Binding a bacterial four helix bundle protein

The binder covers a largely helical surface of a bacterial four helix bundle protein, where aromatic and aliphatic side chains lie among small residues and polar groups.

Target sequence: MKHHKQLEVWKRSVALAGAIYSVTRGFPPEEKYGLTSQMCRAAVSIASNIAEGAARQTLKEFIHFLHISSGSASELDTQIEIAKLINMGHSENLLKAQQDLSQISRMLKGLIRSLEKRR

Starting design, a 79-residue minibinder: DPVEDSMDDEDDRIFFKVMAKLVKLFFLKGYTKKQLREFVERYIEANGGTPRARKAAQAALKVMLPFVDYYLKNIGASN

This is the structural model for those sequences.
Amino acid sequence: MKHHKQLEVWKRSVALAGAIYSVTRGFPPEEKYGLTSQMCRAAVSIASNIAEGAARQTLKEFIHFLHISSGSASELDTQIEIAKLINMGHSENLLKAQQDLSQISRMLKGLIRSLEKRR
Amino acid sequence: DPVEDSMDDEDDRIFFKVMAKLVKLFFLKGYTKKQLREFVERYIEANGGTPRARKAAQAALKVMLPFVDYYLKNIGASN
Repeated sequence: MKHHKQLEVWKRSVALAGAIYSVTRGFPPEEKYGLTSQMCRAAVSIASNIAEGAARQTLKEFIHFLHISSGSASELDTQIEIAKLINMGHSENLLKAQQDLSQISRMLKGLIRSLEKRR
Repeated sequence: DPVEDSMDDEDDRIFFKVMAKLVKLFFLKGYTKKQLREFVERYIEANGGTPRARKAAQAALKVMLPFVDYYLKNIGASN
């Protein structure tokens, strides 16, 4: 099987990172080194760890990096919830980003399960 | 996409390694499209300059650049 699943989830994660950078531009300047920075780094981490894992030679290494990506997705989800609760940023854009993140999380879990069955 | 159709395991590893670096360079370091292209050329040279390295690294750039274009046009300012 060619790498369709990890490439698809990677592409979605890169698009999500762009959306998070866009949404956080509307955050107060006080958050530049706070919530803005944390959300942007978590979003980039999802995409970069999928690619990092896919570049490894073993399934064990790949699964490890996918778990890191999944952890970053959980972190970002919490940060979006915080932003929503304190009315930070545009609520419709935050909701859309969270929906896209939820899809990415499901894809990551499915990919991990599929790879674990191959071990 | 030519990456999906024709790459072997080593080509795939190079491709994804370059993809990981391109994401970080663009979003975290603020690289321009020119700087991303220059990075890819340096990466190819550092990895022996082989046709295999060139093909895989250029394929990664080809996948990344549409996201860069979309982001710059519709979402972000370049800094």

Every structure and binding effect described here is predicted by computation, not measured. Each mutant is made from the working design, the best so far, and compared with it.

1. What is the verdict on leucine 28 to isoleucine: tighter, looser or the same binding? About the same, as predicted. Either side chain reaches from the binder's second helix to the target's Val44, so this greasy contact seems to tolerate a shift in branching. The starting design remains the working design.

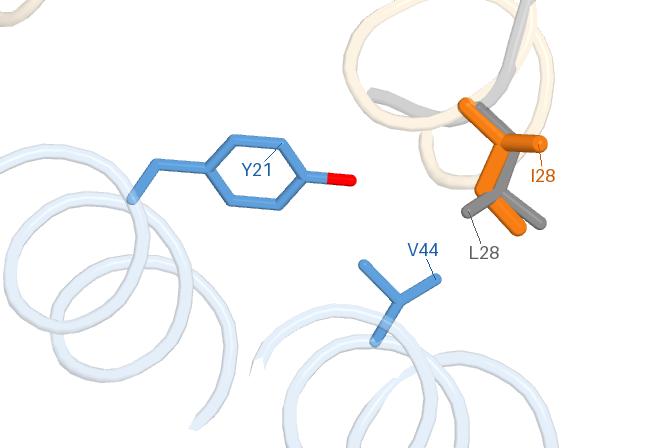
Leucine 28 to isoleucine, with the old side chain gray, the new one orange, and target residues Tyr21 and Val44 blue. Dashes in these pictures mark polar contacts in a single prediction; the text goes by what most predictions agree on, which may be fewer bonds.

2. Suppose you need a binder at least as good as the working design: does alanine 77 to threonine clear that bar? Yes, it is predicted to match it. Alanine in this binder loop has no lasting contact with the target, and threonine only grazes the target's Arg25. The mutation is not kept.

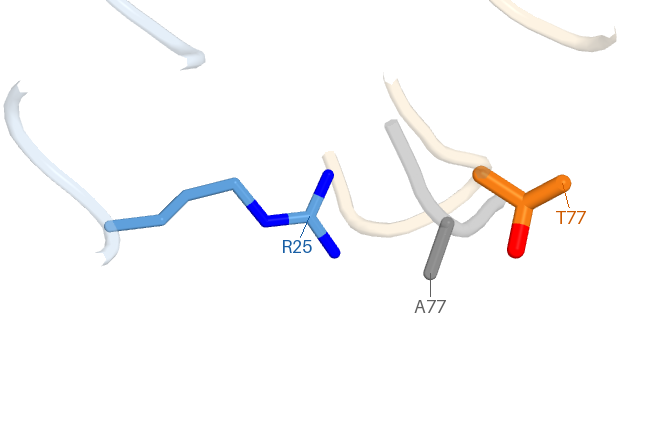
Alanine 77 to threonine, shown with target Arg25.

3. Is the aspartate 12 to tryptophan mutant predicted to be the better binder? Yes, it is. Aspartate, in the second helix, touches and hydrogen bonds to the target's His3. Tryptophan gives up that bond but lies against both His3 and Leu7 of the target, and its broad ring probably buries more nonpolar surface. Among other shifts, the binder's Asp9 gains a salt bridge to target Lys2 and a hydrogen bond to His3. This mutant becomes the working design.

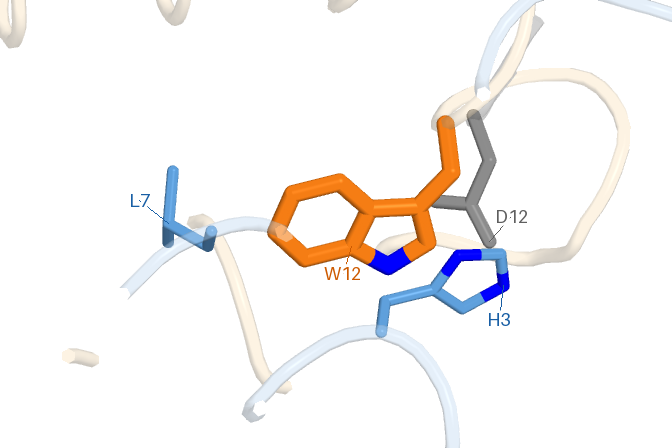
Aspartate 12 to tryptophan, with target His3 and Leu7.

4. Does phenylalanine 67 to aspartate give better affinity than the working design has? No, predicted affinity is poorer. From the binder's fourth helix, phenylalanine covers target Lys11, Val14 and Ala15, whereas aspartate meets only Val14. Lost coverage and a charge beside a nonpolar patch are both plausible costs. Phenylalanine stays.

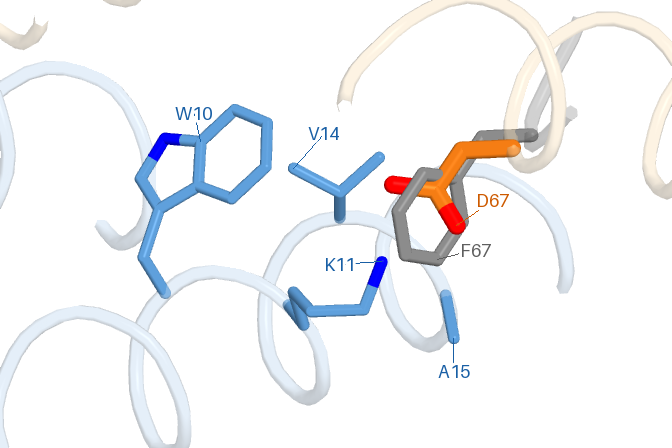
Phenylalanine 67 to aspartate, with target Trp10, Lys11, Val14 and Ala15.

5. Is phenylalanine 27 to leucine a help, a hindrance or neither? A large hindrance to predicted binding. The ring, on the second helix, fits against target Ala17, Gly18, Tyr21 and Val44. Leucine keeps Tyr21, including a backbone hydrogen bond, and Val44, but misses Ala17 and Gly18. These small residues probably leave a hollow that the ring fills better. The mutation is dropped.

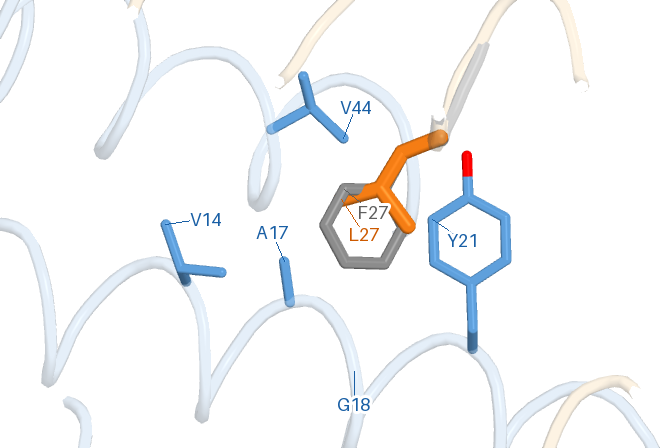
Phenylalanine 27 to leucine, with target Val14, Ala17, Gly18, Tyr21 and Val44.

6. How would you categorise lysine 29 to glutamate with phenylalanine 67 to valine: affinity-enhancing, reducing or neutral? Affinity-reducing, in the prediction. Binder position 29, in the second helix, makes no stable contact either way. Valine holds target Val14 but loses Lys11 and Ala15, and binder Asp9 loses its salt bridge. Valine is the likelier culprit, though the pair cannot be separated here. Neither is kept.

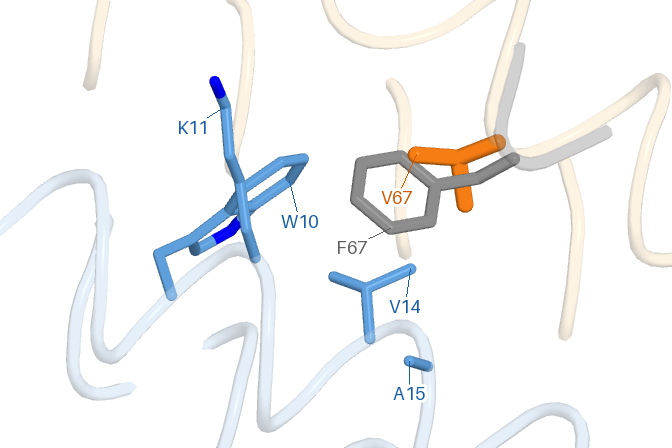
Phenylalanine 67 to valine, with target Trp10, Lys11, Val14 and Ala15.

7. Is binding tighter, looser or the same with lysine 24 to asparagine and isoleucine 75 to valine? It is computed to be about the same. In the second helix, lysine's contact with target Ser48 becomes a hydrogen bond from asparagine. In the fourth, isoleucine just brushes target Arg25, while valine meets Ser22 and forms a backbone hydrogen bond to Arg25. New hydrogen bonds need not bring a net gain, and the working design stands.

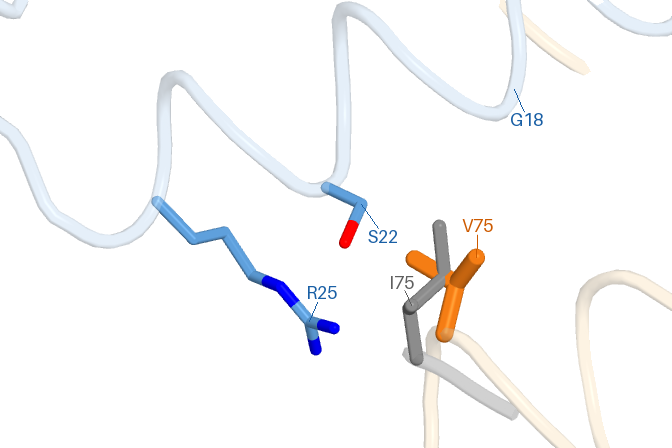
Isoleucine 75 to valine, with target Gly18, Ser22 and Arg25.

8. Does phenylalanine 27 to methionine at least match the working design? No, its predicted binding falls short. Methionine preserves the contacts with target Ala17, Tyr21 and Val44 but loses Gly18. A flexible chain appears to be only a partial substitute for the flat ring, so phenylalanine stays.

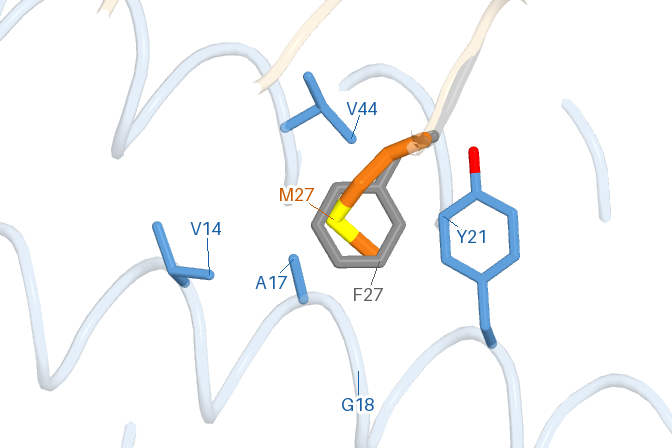
Phenylalanine 27 to methionine, with target Val14, Ala17, Gly18, Tyr21 and Val44.

9. Do tyrosine 70 to alanine and asparagine 74 to glutamate together make a better binder? Yes, a better one is predicted. Neither original residue, both in the fourth helix, steadily touches the target. Afterwards Ala70 still does not, Glu74 skims target Ser22, and binder Met64 gains contact with target Val14. These small changes do not clearly explain the gain, and neither mutation can be credited alone. Both enter the working design.

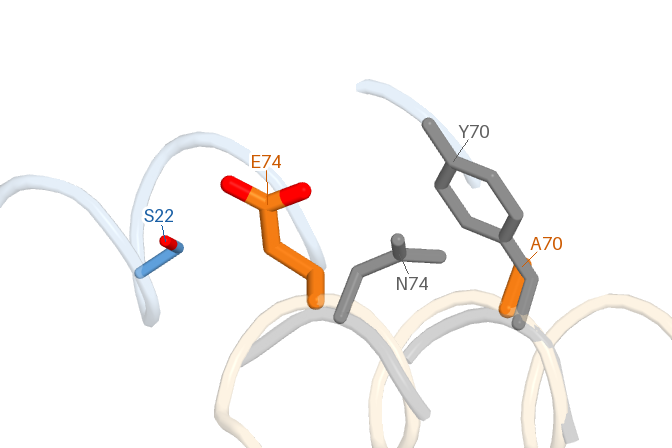
Tyrosine 70 to alanine and asparagine 74 to glutamate, with target Ser22.

10. Does methionine 19 to glycine improve affinity over the working design? Yes, modelled affinity is better. Methionine in the second helix rests against target Trp10, while glycine has only glancing contact with Trp10 and Ala51. Meanwhile binder Phe15 gains Trp10, binder Met64 loses it, and binder Val63 reaches target Lys11. Glycine usually costs helix stability, but removing bulk may let its neighbours settle around the tryptophan. The mutation is carried forward.

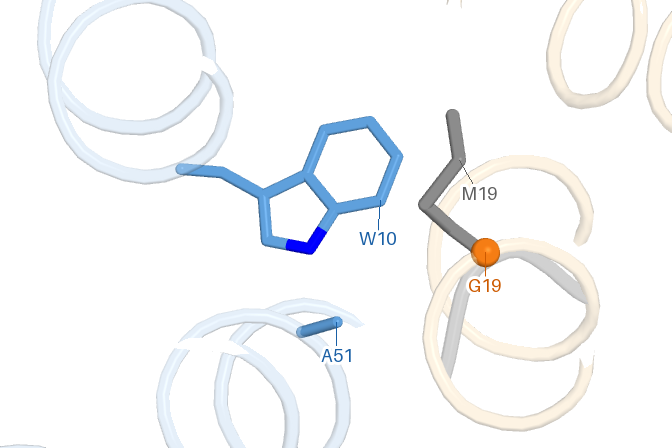
Methionine 19 to glycine, with target Trp10 and Ala51.

11. Would you call phenylalanine 27 to leucine with tyrosine 71 to leucine a help, a hindrance or neither? A hindrance, the prediction says. Leu27 loses target Gly18 and the backbone hydrogen bond to Tyr21. In the fourth helix, Leu71 keeps tyrosine's contacts with target Gly18 and Tyr21 but loses Ser22. Given mutant 5, position 27 could account for the decline, leaving the effect at 71 uncertain. Both rings stay.

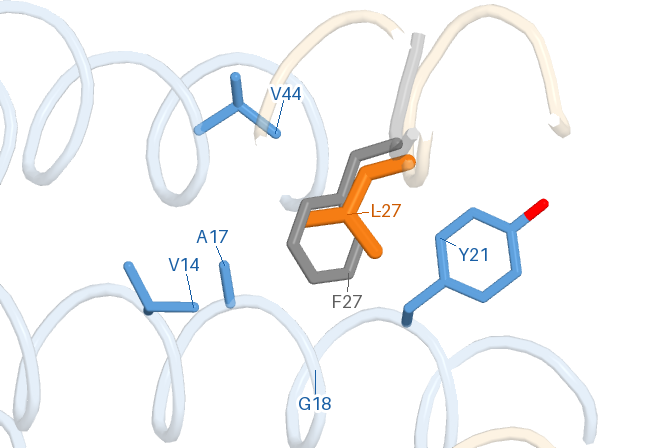
Phenylalanine 27 to leucine, with target Val14, Ala17, Gly18, Tyr21 and Val44.

12. Is leucine 28 to phenylalanine with methionine 64 to lysine affinity-enhancing, reducing or neutral? It is predicted to be strongly affinity-reducing. Beforehand, Leu28 touches target Val44, and Met64, in the fourth helix, touches target Val14. The mutant cannot be placed reliably on the target, so its contacts are unknown. Added bulk or added charge could be responsible, and neither mutation is kept.

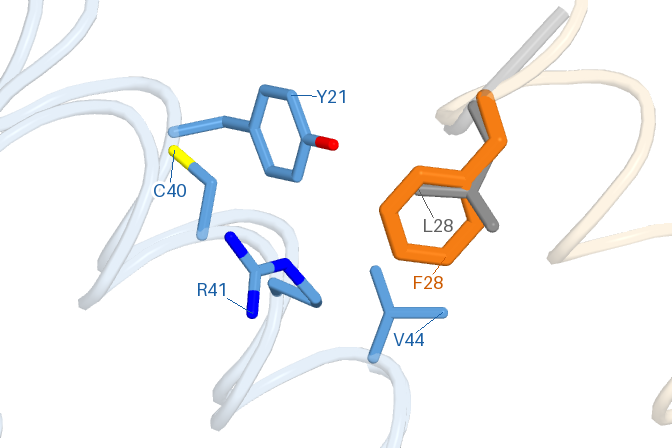
Leucine 28 to phenylalanine, overlaid on the working design's pose, with target Tyr21, Cys40, Arg41 and Val44.

13. What about methionine 64 to lysine alone: tighter, looser or the same? Far looser, by prediction. Again no trustworthy bound arrangement emerges, so this mutation suffices without the change at 28. A likely reason is that lysine brings a charge to where methionine lies against the target's nonpolar Val14. Methionine stays.

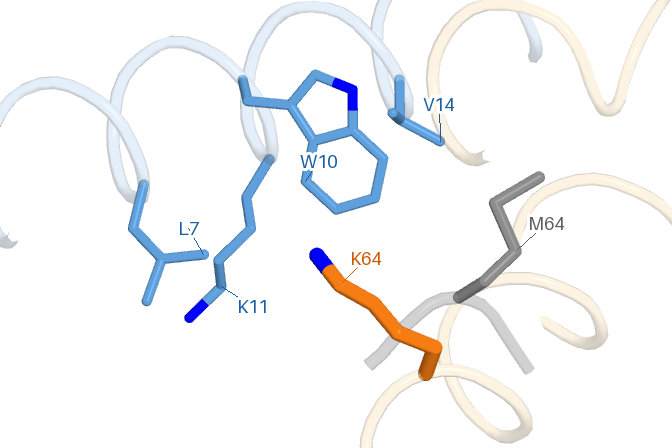
Methionine 64 to lysine, overlaid on the working design's pose, with target Leu7, Trp10, Lys11 and Val14.

14. Does methionine 7 to phenylalanine with phenylalanine 67 to isoleucine meet the standard of the working design? Yes, expected binding is about level. Binder position 7, in a loop, has no lasting target contact with either residue. Isoleucine retains target Lys11, Val14 and Ala15, suggesting that position 67 need not be aromatic. The working design is unchanged.

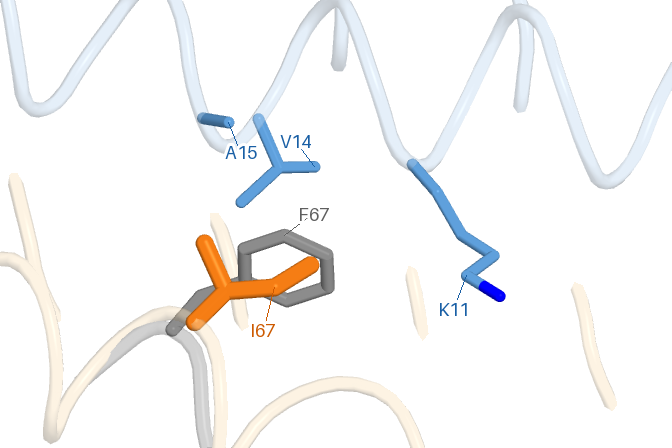
Phenylalanine 67 to isoleucine, with target Lys11, Val14 and Ala15.

15. Is the phenylalanine 67 to alanine mutant the better binder? No, it is predicted to be comparable. Alanine loses target Lys11 but keeps Val14 and Ala15, so size alone cannot explain mutants 4 and 6. Both of those lose Ala15, which may matter, but they also come from an earlier working design. Phenylalanine is retained.

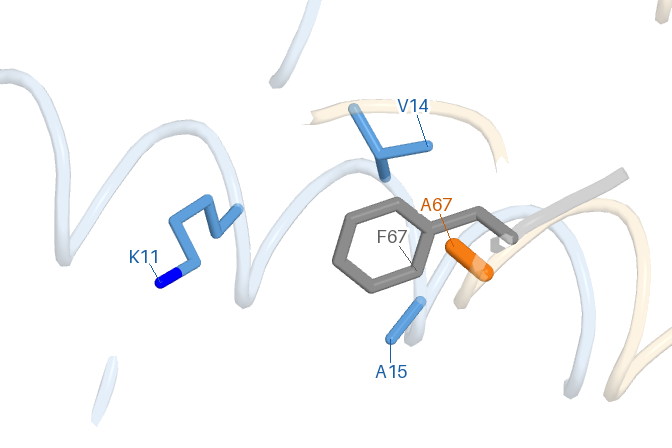
Phenylalanine 67 to alanine, with target Lys11, Val14 and Ala15.

16. Does glutamate 4 to aspartate give better affinity? No, computed affinity is about equal. Glutamate in the binder's first helix touches target Leu7, and the shorter aspartate loses this apparently dispensable contact. The mutation is not kept.

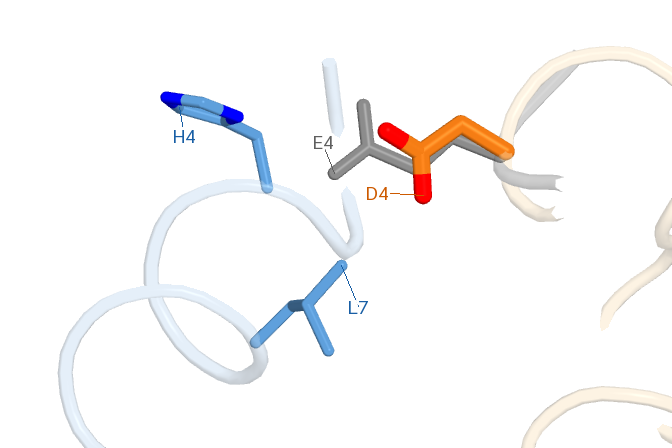
Glutamate 4 to aspartate, with target His4 and Leu7.

The best design overall is mutant 10, which combines aspartate 12 to tryptophan, methionine 19 to glycine, tyrosine 70 to alanine and asparagine 74 to glutamate. It is predicted to bind far better than the start, and its interface is modelled with confidence.

Final sequence: DPVEDSMDDEDWRIFFKVGAKLVKLFFLKGYTKKQLREFVERYIEANGGTPRARKAAQAALKVMLPFVDAYLKEIGASN

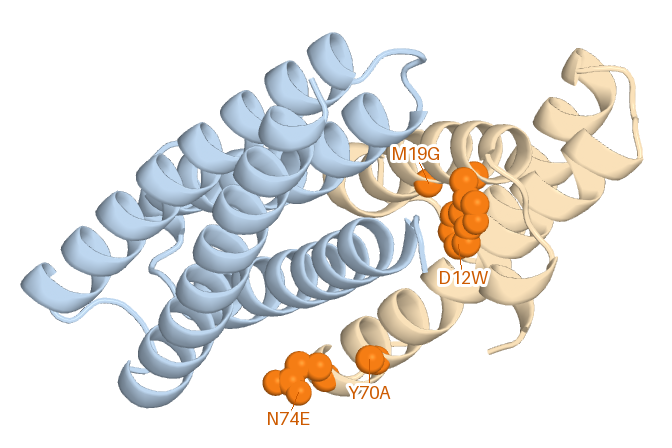
The whole final complex, with the target pale blue, the binder pale orange, and side chains that differ from the start as orange spheres.

The predictions favor a mostly nonpolar face built on the binder's second and fourth helices. They prefer tryptophan at 12 against target His3 and Leu7, phenylalanine at 27 over target Ala17, Gly18, Tyr21 and Val44, and methionine at 64 beside target Val14. Glycine is favored over methionine at 19, near target Trp10, and Ala70 and Glu74 are favored as a pair. The binder's Phe15, Phe16 and Tyr71 also line the interface, though none is tested alone.

Position 28 accepts leucine or isoleucine, and in the final design position 67 accepts phenylalanine, isoleucine or alanine. The changes predicted to weaken binding are lysine at 64, leucine or methionine at 27, and aspartate, or possibly valine, at 67.